# Designing a minibinder against an actinomycete acetyltransferase

The target is an acetyltransferase from Actinomycetes, or possibly one domain of it: MATHTPESASFVARVQTVMKLCAELNAAPFTDLAHRTEKLNEIFGRTVPDSLSILPPFYSDYGLHTSFGDRVFINQGCFLLDFGGITIGDRVLIGPRVTLSTSGHPVEPDERFDYITHAPIVIEDNVWIGAGATIAPGVTIGHDSVVGAGTVVAKDVPPLSVVTGTNMVERRTLNAPSSTS

The starting minibinder is: SKTLREYAMETLGEADVEPEMAEDYYADLQTLVDYGAVSEEEAKEMVDWLAKTMRKIHKAAEENN

Predicted structure:
Amino acid sequence: MATHTPESASFVARVQTVMKLCAELNAAPFTDLAHRTEKLNEIFGRTVPDSLSILPPFYSDYGLHTSFGDRVFINQGCFLLDFGGITIGDRVLIGPRVTLSTSGHPVEPDERFDYITHAPIVIEDNVWIGAGATIAPGVTIGHDSVVGAGTVVAKDVPPLSVVTGTNMVERRTLNAPSSTS
Amino acid sequence: SKTLREYAMETLGEADVEPEMAEDYYADLQTLVDYGAVSEEEAKEMVDWLAKTMRKIHKAAEENN
Repeated sequence: MATHTPESASFVARVQTVMKLCAELNAAPFTDLAHRTEKLNEIFGRTVPDSLSILPPFYSDYGLHTSFGDRVFINQGCFLLDFGGITIGDRVLIGPRVTLSTSGHPVEPDERFDYITHAPIVIEDNVWIGAGATIAPGVTIGHDSVVGAGTVVAKDVPPLSVVTGTNMVERRTLNAPSSTS
Repeated sequence: SKTLREYAMETLGEADVEPEMAEDYYADLQTLVDYGAVSEEEAKEMVDWLAKTMRKIHKAAEENN
């Protein structure tokens, strides 16, 4: 999506609306199920399944491109950045502080501010996404698979698979502190 | 009657789930139980589901080796 266009202005307006709706959802008492359901319906633009459980705080940027199957549980602190589309199947468990991001910026420095990229995320049935995981744009996680805590998933996960481990960036080694005696 | 933690660690251990991974799964489920999103019995059923899934994964790996 090109920046500084009528389309991008409409997207920004929706993001601001969703930020407000999420703030209202997150401030509501958890036990007020009718109010919480009403806010979830407004965020996602449809009647959510009765079986959906989302623990606050919850965040999204668009809301209208997410769909849920039956018995989906989303733990605290999750971000569903769904402009590019998020499809979640049945019996999916999403651990705390998980990010599903369908958008990115151009990798070329000269293009960095010219447009936003999108690609859909698909989470198939019976998937468990461990705490703190990050799911990159365009990823499909196959049914019955497990994403270990803290994992960065940058490519598709086949069904019936366990993927674990965090990507580590090489860091410079610091000098030992100077001895003072 | 075992606690959810005792049930999860034992059941997932029998399915050869690494202890750290089993602890993470238990922690997710316990948070859902604490907030009333699922019952303790539903959480134990979710433990059974993961154990079954892990046994399927391990069996598939053995047949491919």

All structures and binding effects described here are predicted by computation, and none is measured in a laboratory.

## Step 1: Positions 21, 28 and 49

What happens when the starting binder takes p.Met21Ile, p.Asp28Thr and p.Trp49Ser together? Predicted affinity decreases sharply. In the binder's second helix, Met21 lies against target Trp128 and Val146, while Asp28 hydrogen-bonds to target Trp128 and has a backbone hydrogen bond with target Asn75. Binder Trp49, in the third helix, only grazes target Asn126. The variant cannot be placed reliably, and no single substitution can be blamed. The starting design remains the incumbent, the best design so far.

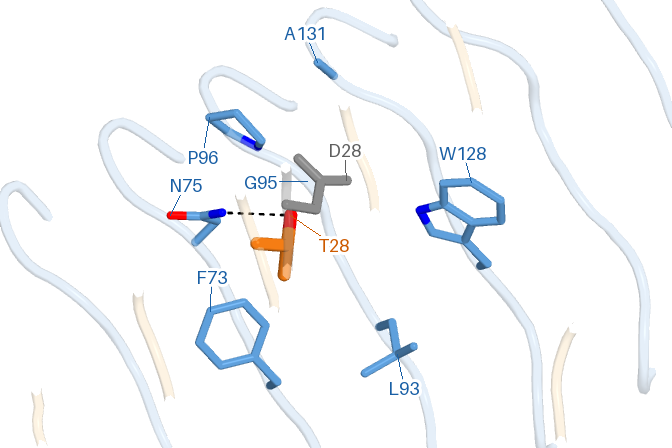
Binder p.Asp28Thr near target Asn75 and Trp128, with the old side chain in gray, the new one in orange and target residues in blue. In every panel, a dashed line is a polar contact in that particular model; the description keeps to bonds found in a majority of the models.

## Step 2: Position 57

How does p.Ile57Phe fare in the third helix? It ranks far lower than the incumbent. Binder Ile57 rests on target Leu160 and Val162, and with phenylalanine the model finds no convincing arrangement. The ring is also hydrophobic, but may be too bulky for this aliphatic patch.

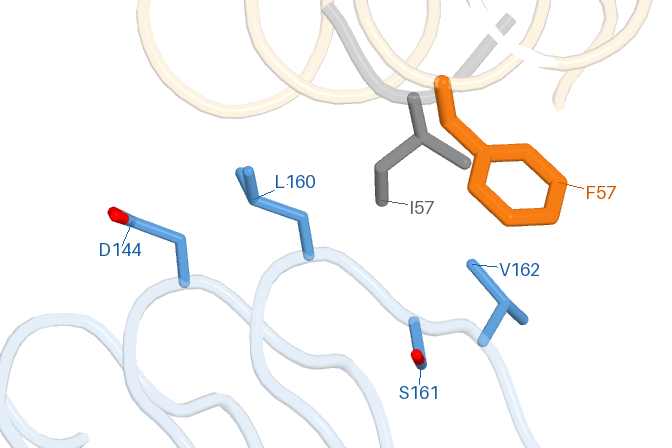
Binder p.Ile57Phe beside target Leu160 and Val162.

## Step 3: Positions 32, 37 and 57

What is the effect of p.Leu32Ile, p.Ala37Pro and p.Ile57Leu? They are predicted to diminish binding greatly, leaving the binder's placement uncertain. In the incumbent, Leu32 meets target Leu55 and Phe73, and Ala37, in the loop after the second helix, brushes both. Exchanging leucine and isoleucine preserves size but moves the branch point, while proline restricts the backbone. Any of these changes could be responsible.

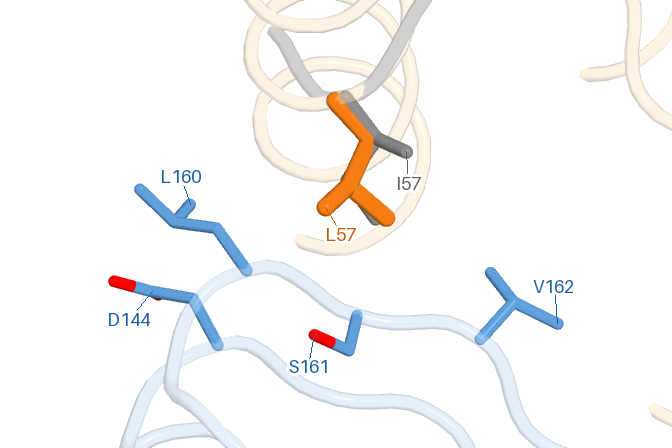
Binder p.Ile57Leu with target Leu160 and Val162.

## Step 4: Positions 28, 31 and 35

Where do p.Asp28Tyr, p.Thr31Ser and p.Tyr35Val, all in the second helix, leave the design? It ranks far lower, with no dependable binding geometry. The incumbent's Thr31 touches target Asn75 and Gln76, and its Tyr35 covers target Phe30, Leu55 and Gln76, also hydrogen-bonding to the last. Shrinking both may sacrifice packing, while a ring at binder position 28 may crowd the interface.

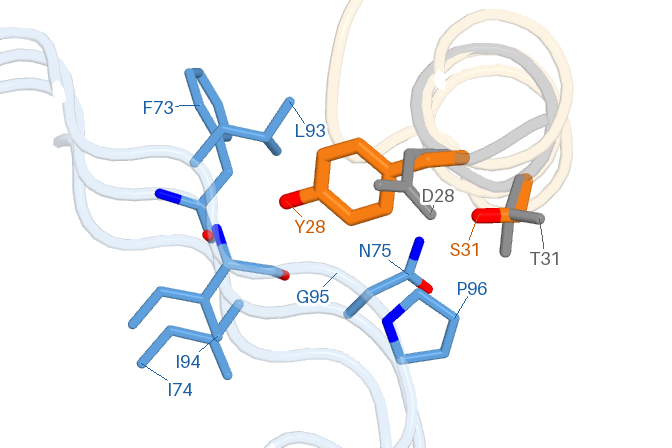
Binder p.Asp28Tyr and p.Thr31Ser, superposed on the earlier design's pose, near target Phe73, Asn75 and Pro96.

## Step 5: Positions 25, 28 and 35

How does the complex respond to p.Tyr25Glu, p.Asp28Gln and p.Tyr35His? The set is predicted to destabilize it severely, and no clear pose emerges. Binder Tyr25, in the second helix, sits against Leu93 and Trp128 on the target's strands. A charged glutamate probably suits that nonpolar surface poorly, although the other two substitutions also alter interface residues.

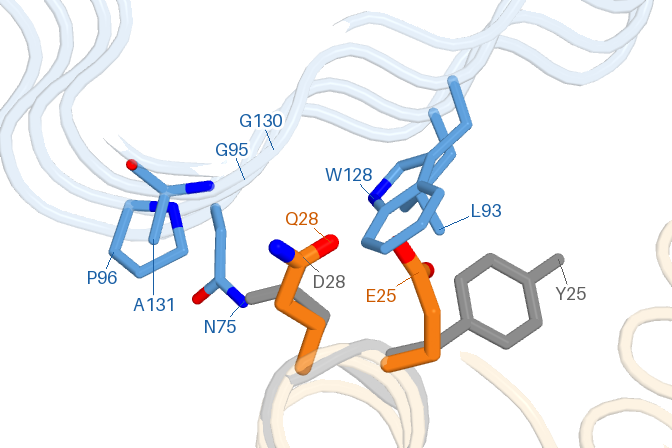
Binder p.Asp28Gln and p.Tyr25Glu, overlaid on the earlier design's pose, with target Asn75, Leu93 and Trp128.

## Step 6: Position 57

What does p.Ile57Met do alone? Predicted affinity decreases steeply, and the binder's position becomes uncertain. Methionine is flexible and unbranched, phenylalanine is rigid and broad, and neither stands in for isoleucine. This suggests that target Leu160 and Val162 favor a particular compact shape, beyond mere hydrophobicity.

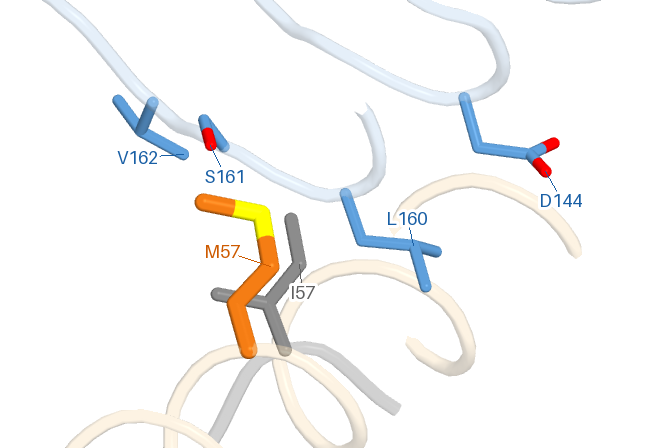
Binder p.Ile57Met next to target Leu160 and Val162.

## Step 7: Positions 31, 36 and 53

What comes of combining p.Thr31Tyr, p.Gly36Val and p.Thr53Arg? The variant ranks far below the incumbent and has no trustworthy pose. Each substitution enlarges a small binder residue: Thr31 by target Asn75 and Gln76, loop residue Gly36 at the edge of target Phe30, and third-helix Thr53 against target Asp144. Arginine could in principle pair with that aspartate, but crowding or a strained loop may outweigh any benefit.

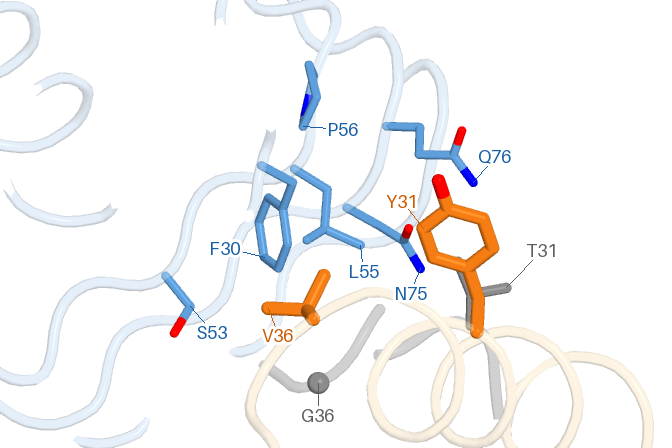
Binder p.Thr31Tyr and p.Gly36Val, placed on the earlier design's pose, near target Phe30, Asn75 and Gln76.

## Step 8: Positions 3, 25 and 55

How do p.Thr3Ser, p.Tyr25Phe and p.Arg55Gln compare with the incumbent? Predicted affinity increases greatly, and this variant becomes the new incumbent. Binder positions 3 and 55 have no consistent target contact before or after, while Phe25 keeps tyrosine's packing on target Leu93 and Trp128. Removing a hydroxyl may suit that nonpolar site, but the step does not isolate this effect.

Elsewhere, binder Tyr35 gains contact with target Pro56, and binder Lys56 forms a salt bridge with target Asp144. Binder Thr31 and Tyr35 stop packing against target Gln76.

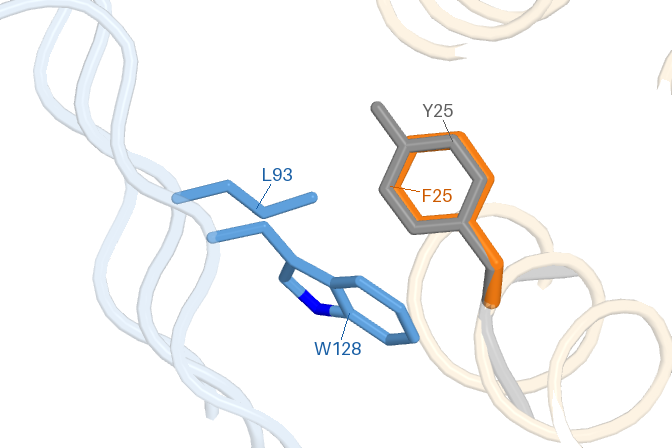
Binder p.Tyr25Phe with target Leu93 and Trp128.

## Step 9: Position 49

What follows from p.Trp49Glu in the third helix? It is predicted to boost binding, and it is carried forward. In the design from step 8, Trp49 leans on target Arg91, whereas Glu49 makes a salt bridge with target Arg71. A negative charge plausibly complements this arginine-bearing patch better than a large ring does. Binder Thr31 and Tyr35 also regain their packing on target Gln76.

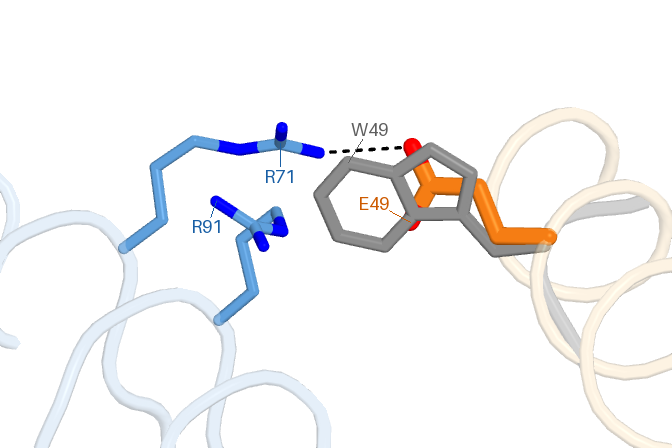
Binder p.Trp49Glu with target Arg71 and Arg91.

## Step 10: Positions 38, 54 and 56

How does the design take p.Val38Leu, p.Met54Ile and p.Lys56Glu? It ranks far lower, so the incumbent stands. Binder Leu38 keeps the loop's contact with target Phe73. In the third helix, however, Met54 and Lys56 had packed on target Val162 and Leu160 respectively, and their replacements scarcely reach them.

Binder Glu49 loses its salt bridge, Ile57 leaves target Val162 and Ala60 leaves target Leu160, although binder Leu32 picks up target Asn75. The third helix appears to loosen, perhaps partly because binder Glu56 puts a negative charge near target Asp144.

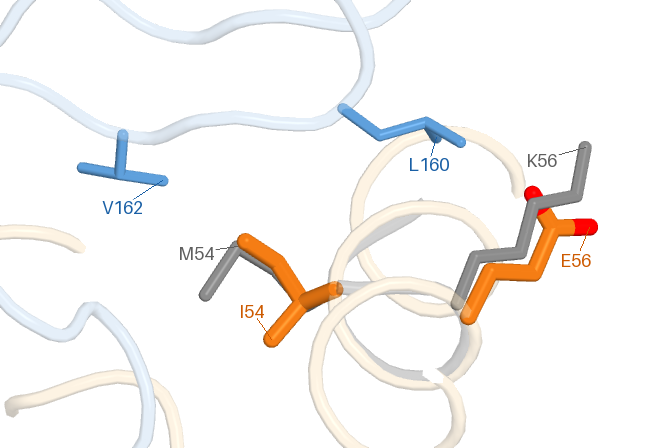
Binder p.Met54Ile and p.Lys56Glu by target Leu160 and Val162, with the old binder superposed on the new pose.

## Step 11: Positions 50, 54 and 60

What do p.Leu50Met, p.Met54Phe and p.Ala60Gln do in the third helix? Together they are predicted to stabilize the complex, and all three join the incumbent. Binder Met50 retains the contact with target Trp128, and Gln60 the one with target Leu160. Binder Phe54 lies on target Val146, whereas methionine lay on target Val162, which binder Met21 now reaches. These hydrophobic strand residues may be better covered as a result, though the credit belongs to the set.

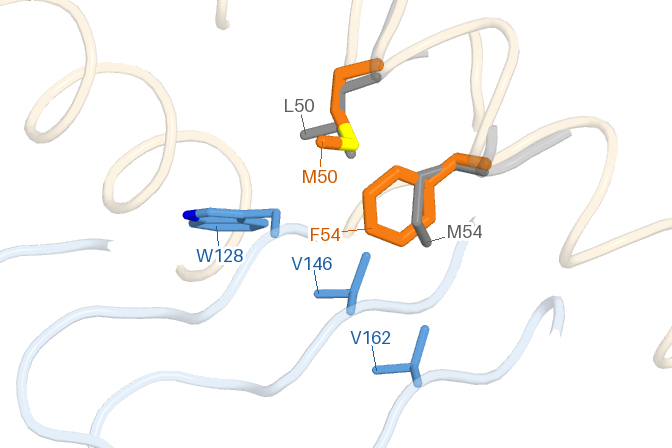
Binder p.Met54Phe and p.Leu50Met with target Trp128, Val146 and Val162.

## Step 12: Position 25

What is the result of p.Phe25Ile? It is predicted to diminish binding substantially. Binder Ile25 still touches target Trp128 but misses target Leu93, and binder Met21 loses target Val162. The shorter, branched side chain seems unable to span the surface that the ring covers.

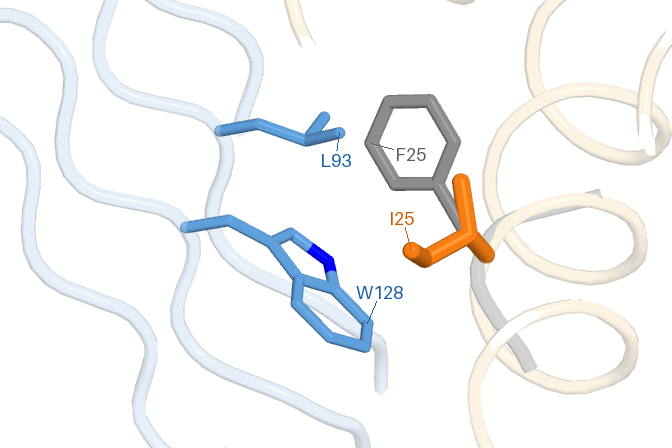
Binder p.Phe25Ile beside target Leu93 and Trp128.

## Step 13: Position 28

How does p.Asp28Ala rank on its own? It ranks far lower than the incumbent. The backbone hydrogen bond with target Asn75 survives, but alanine has no side-chain acceptor and the hydrogen bond to target Trp128 disappears. With the position changed in isolation, that polar interaction looks important.

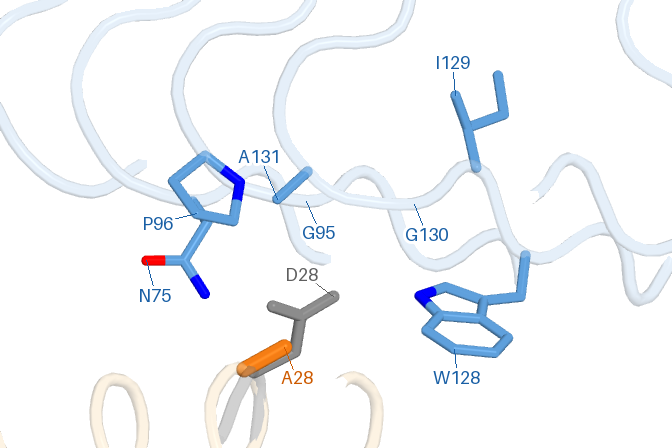
Binder p.Asp28Ala near target Asn75 and Trp128.

## Step 14: Position 25

What about p.Phe25Met? Predicted affinity decreases, though less than with isoleucine. Binder Met25 likewise keeps target Trp128 and loses target Leu93. Its flexibility may soften the penalty, but among the residues modelled here, only the aromatic ones touch both partners.

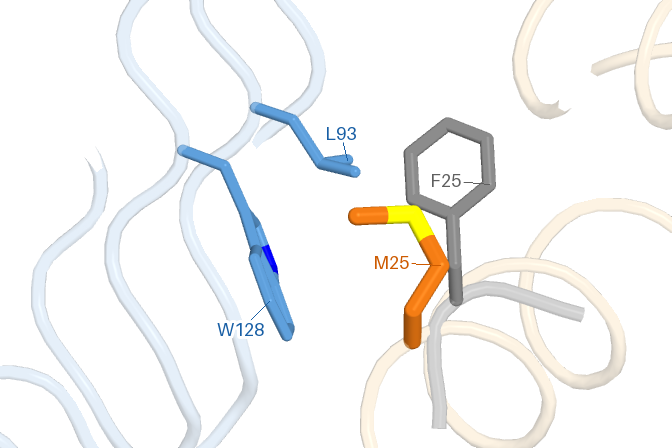
Binder p.Phe25Met with target Leu93 and Trp128.

## Step 15: Position 35

Where does p.Tyr35Gln take the design? It is predicted to destabilize the complex heavily. The incumbent's Tyr35 nestles against Phe30, Leu55 and Pro56 in the target's loops, and with glutamine the binder cannot be positioned with any certainty. An amide can hydrogen-bond but lacks a broad nonpolar face, so the ring probably matters. The variants carrying valine or histidine here are consistent with that reading.

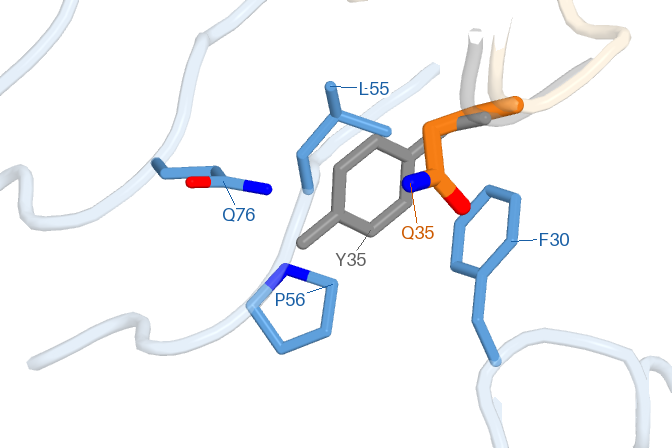
Binder p.Tyr35Gln among target Phe30, Leu55, Pro56 and Gln76.

## Step 16: Positions 28, 37 and 54

How do p.Asp28Leu, p.Ala37Asn and p.Phe54Ser act together? The variant ranks far lower, and its binding mode is unresolved. Leucine lacks the acceptor that binder Asp28 offers target Trp128. Meanwhile, polar residues replace binder Ala37, which rests on target Phe30, and binder Phe54, which covers target Val146. Each change is a plausible cause.

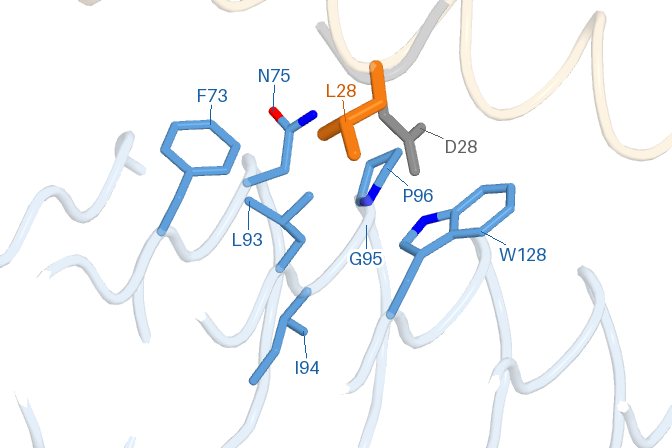
Binder p.Asp28Leu near target Asn75, Pro96 and Trp128.

## Step 17: Position 28

What does p.Asp28Ile do by itself? Predicted affinity decreases by a wide margin, and the incumbent is retained. Binder Ile28 packs against target Gly95, Pro96 and Trp128, but both hydrogen bonds are gone, and binder Ala37 loses target Phe30. Added nonpolar contact apparently cannot replace the polar anchoring of aspartate.

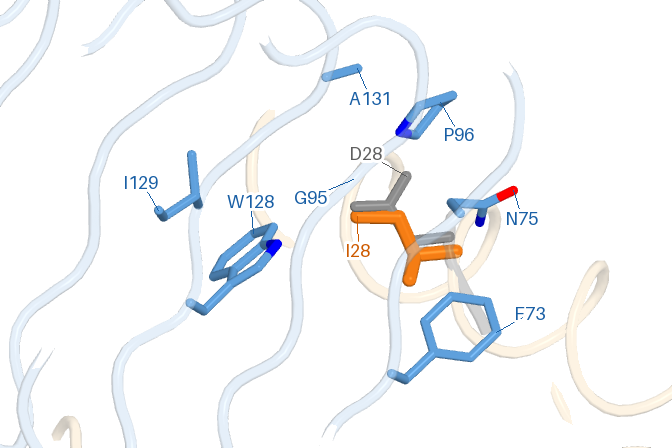
Binder p.Asp28Ile with target Gly95, Pro96 and Trp128.

## What this target wants from a binder

The best design comes from step 11 and carries p.Thr3Ser, p.Tyr25Phe, p.Trp49Glu, p.Leu50Met, p.Met54Phe, p.Arg55Gln and p.Ala60Gln. It ranks far higher than the start, and its interface is predicted with confidence.

Its sequence is: SKSLREYAMETLGEADVEPEMAEDFYADLQTLVDYGAVSEEEAKEMVDEMAKTFQKIHKQAEENN

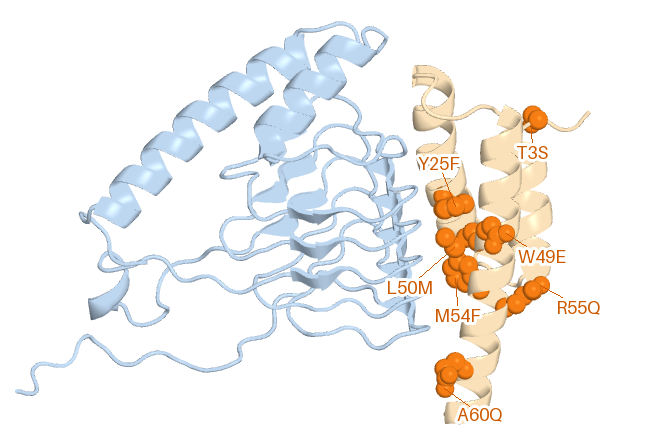
The whole final complex, with the target in pale blue, the binder in pale orange and the side chains that differ from the start as orange spheres.

The predictions favor a largely hydrophobic interface around a polar anchor. Target Trp128 is central, meeting binder Met21, Asp24, Phe25 and Met50 and hydrogen-bonding to binder Asp28. Keep aspartate at binder position 28, an aromatic ring at 25 that also reaches target Leu93, and tyrosine at 35 against target Phe30, Leu55 and Pro56. Binder Leu32, Val38 and Met46 cover target Phe73, though none is tested alone.

Along the binder's third helix, the predictions favor isoleucine at 57 for target Leu160 and Val162, and glutamate over tryptophan at 49, although its salt bridge with target Arg71 does not appear in every model. Binder Met50, Phe54 and Gln60 are supported as a group.

Avoid nonpolar replacements for binder Asp28, aliphatic ones for Phe25, glutamine in place of Tyr35, and phenylalanine or methionine in place of Ile57. At these positions, predicted binding appears to depend on shape and hydrogen bonding as well as hydrophobicity.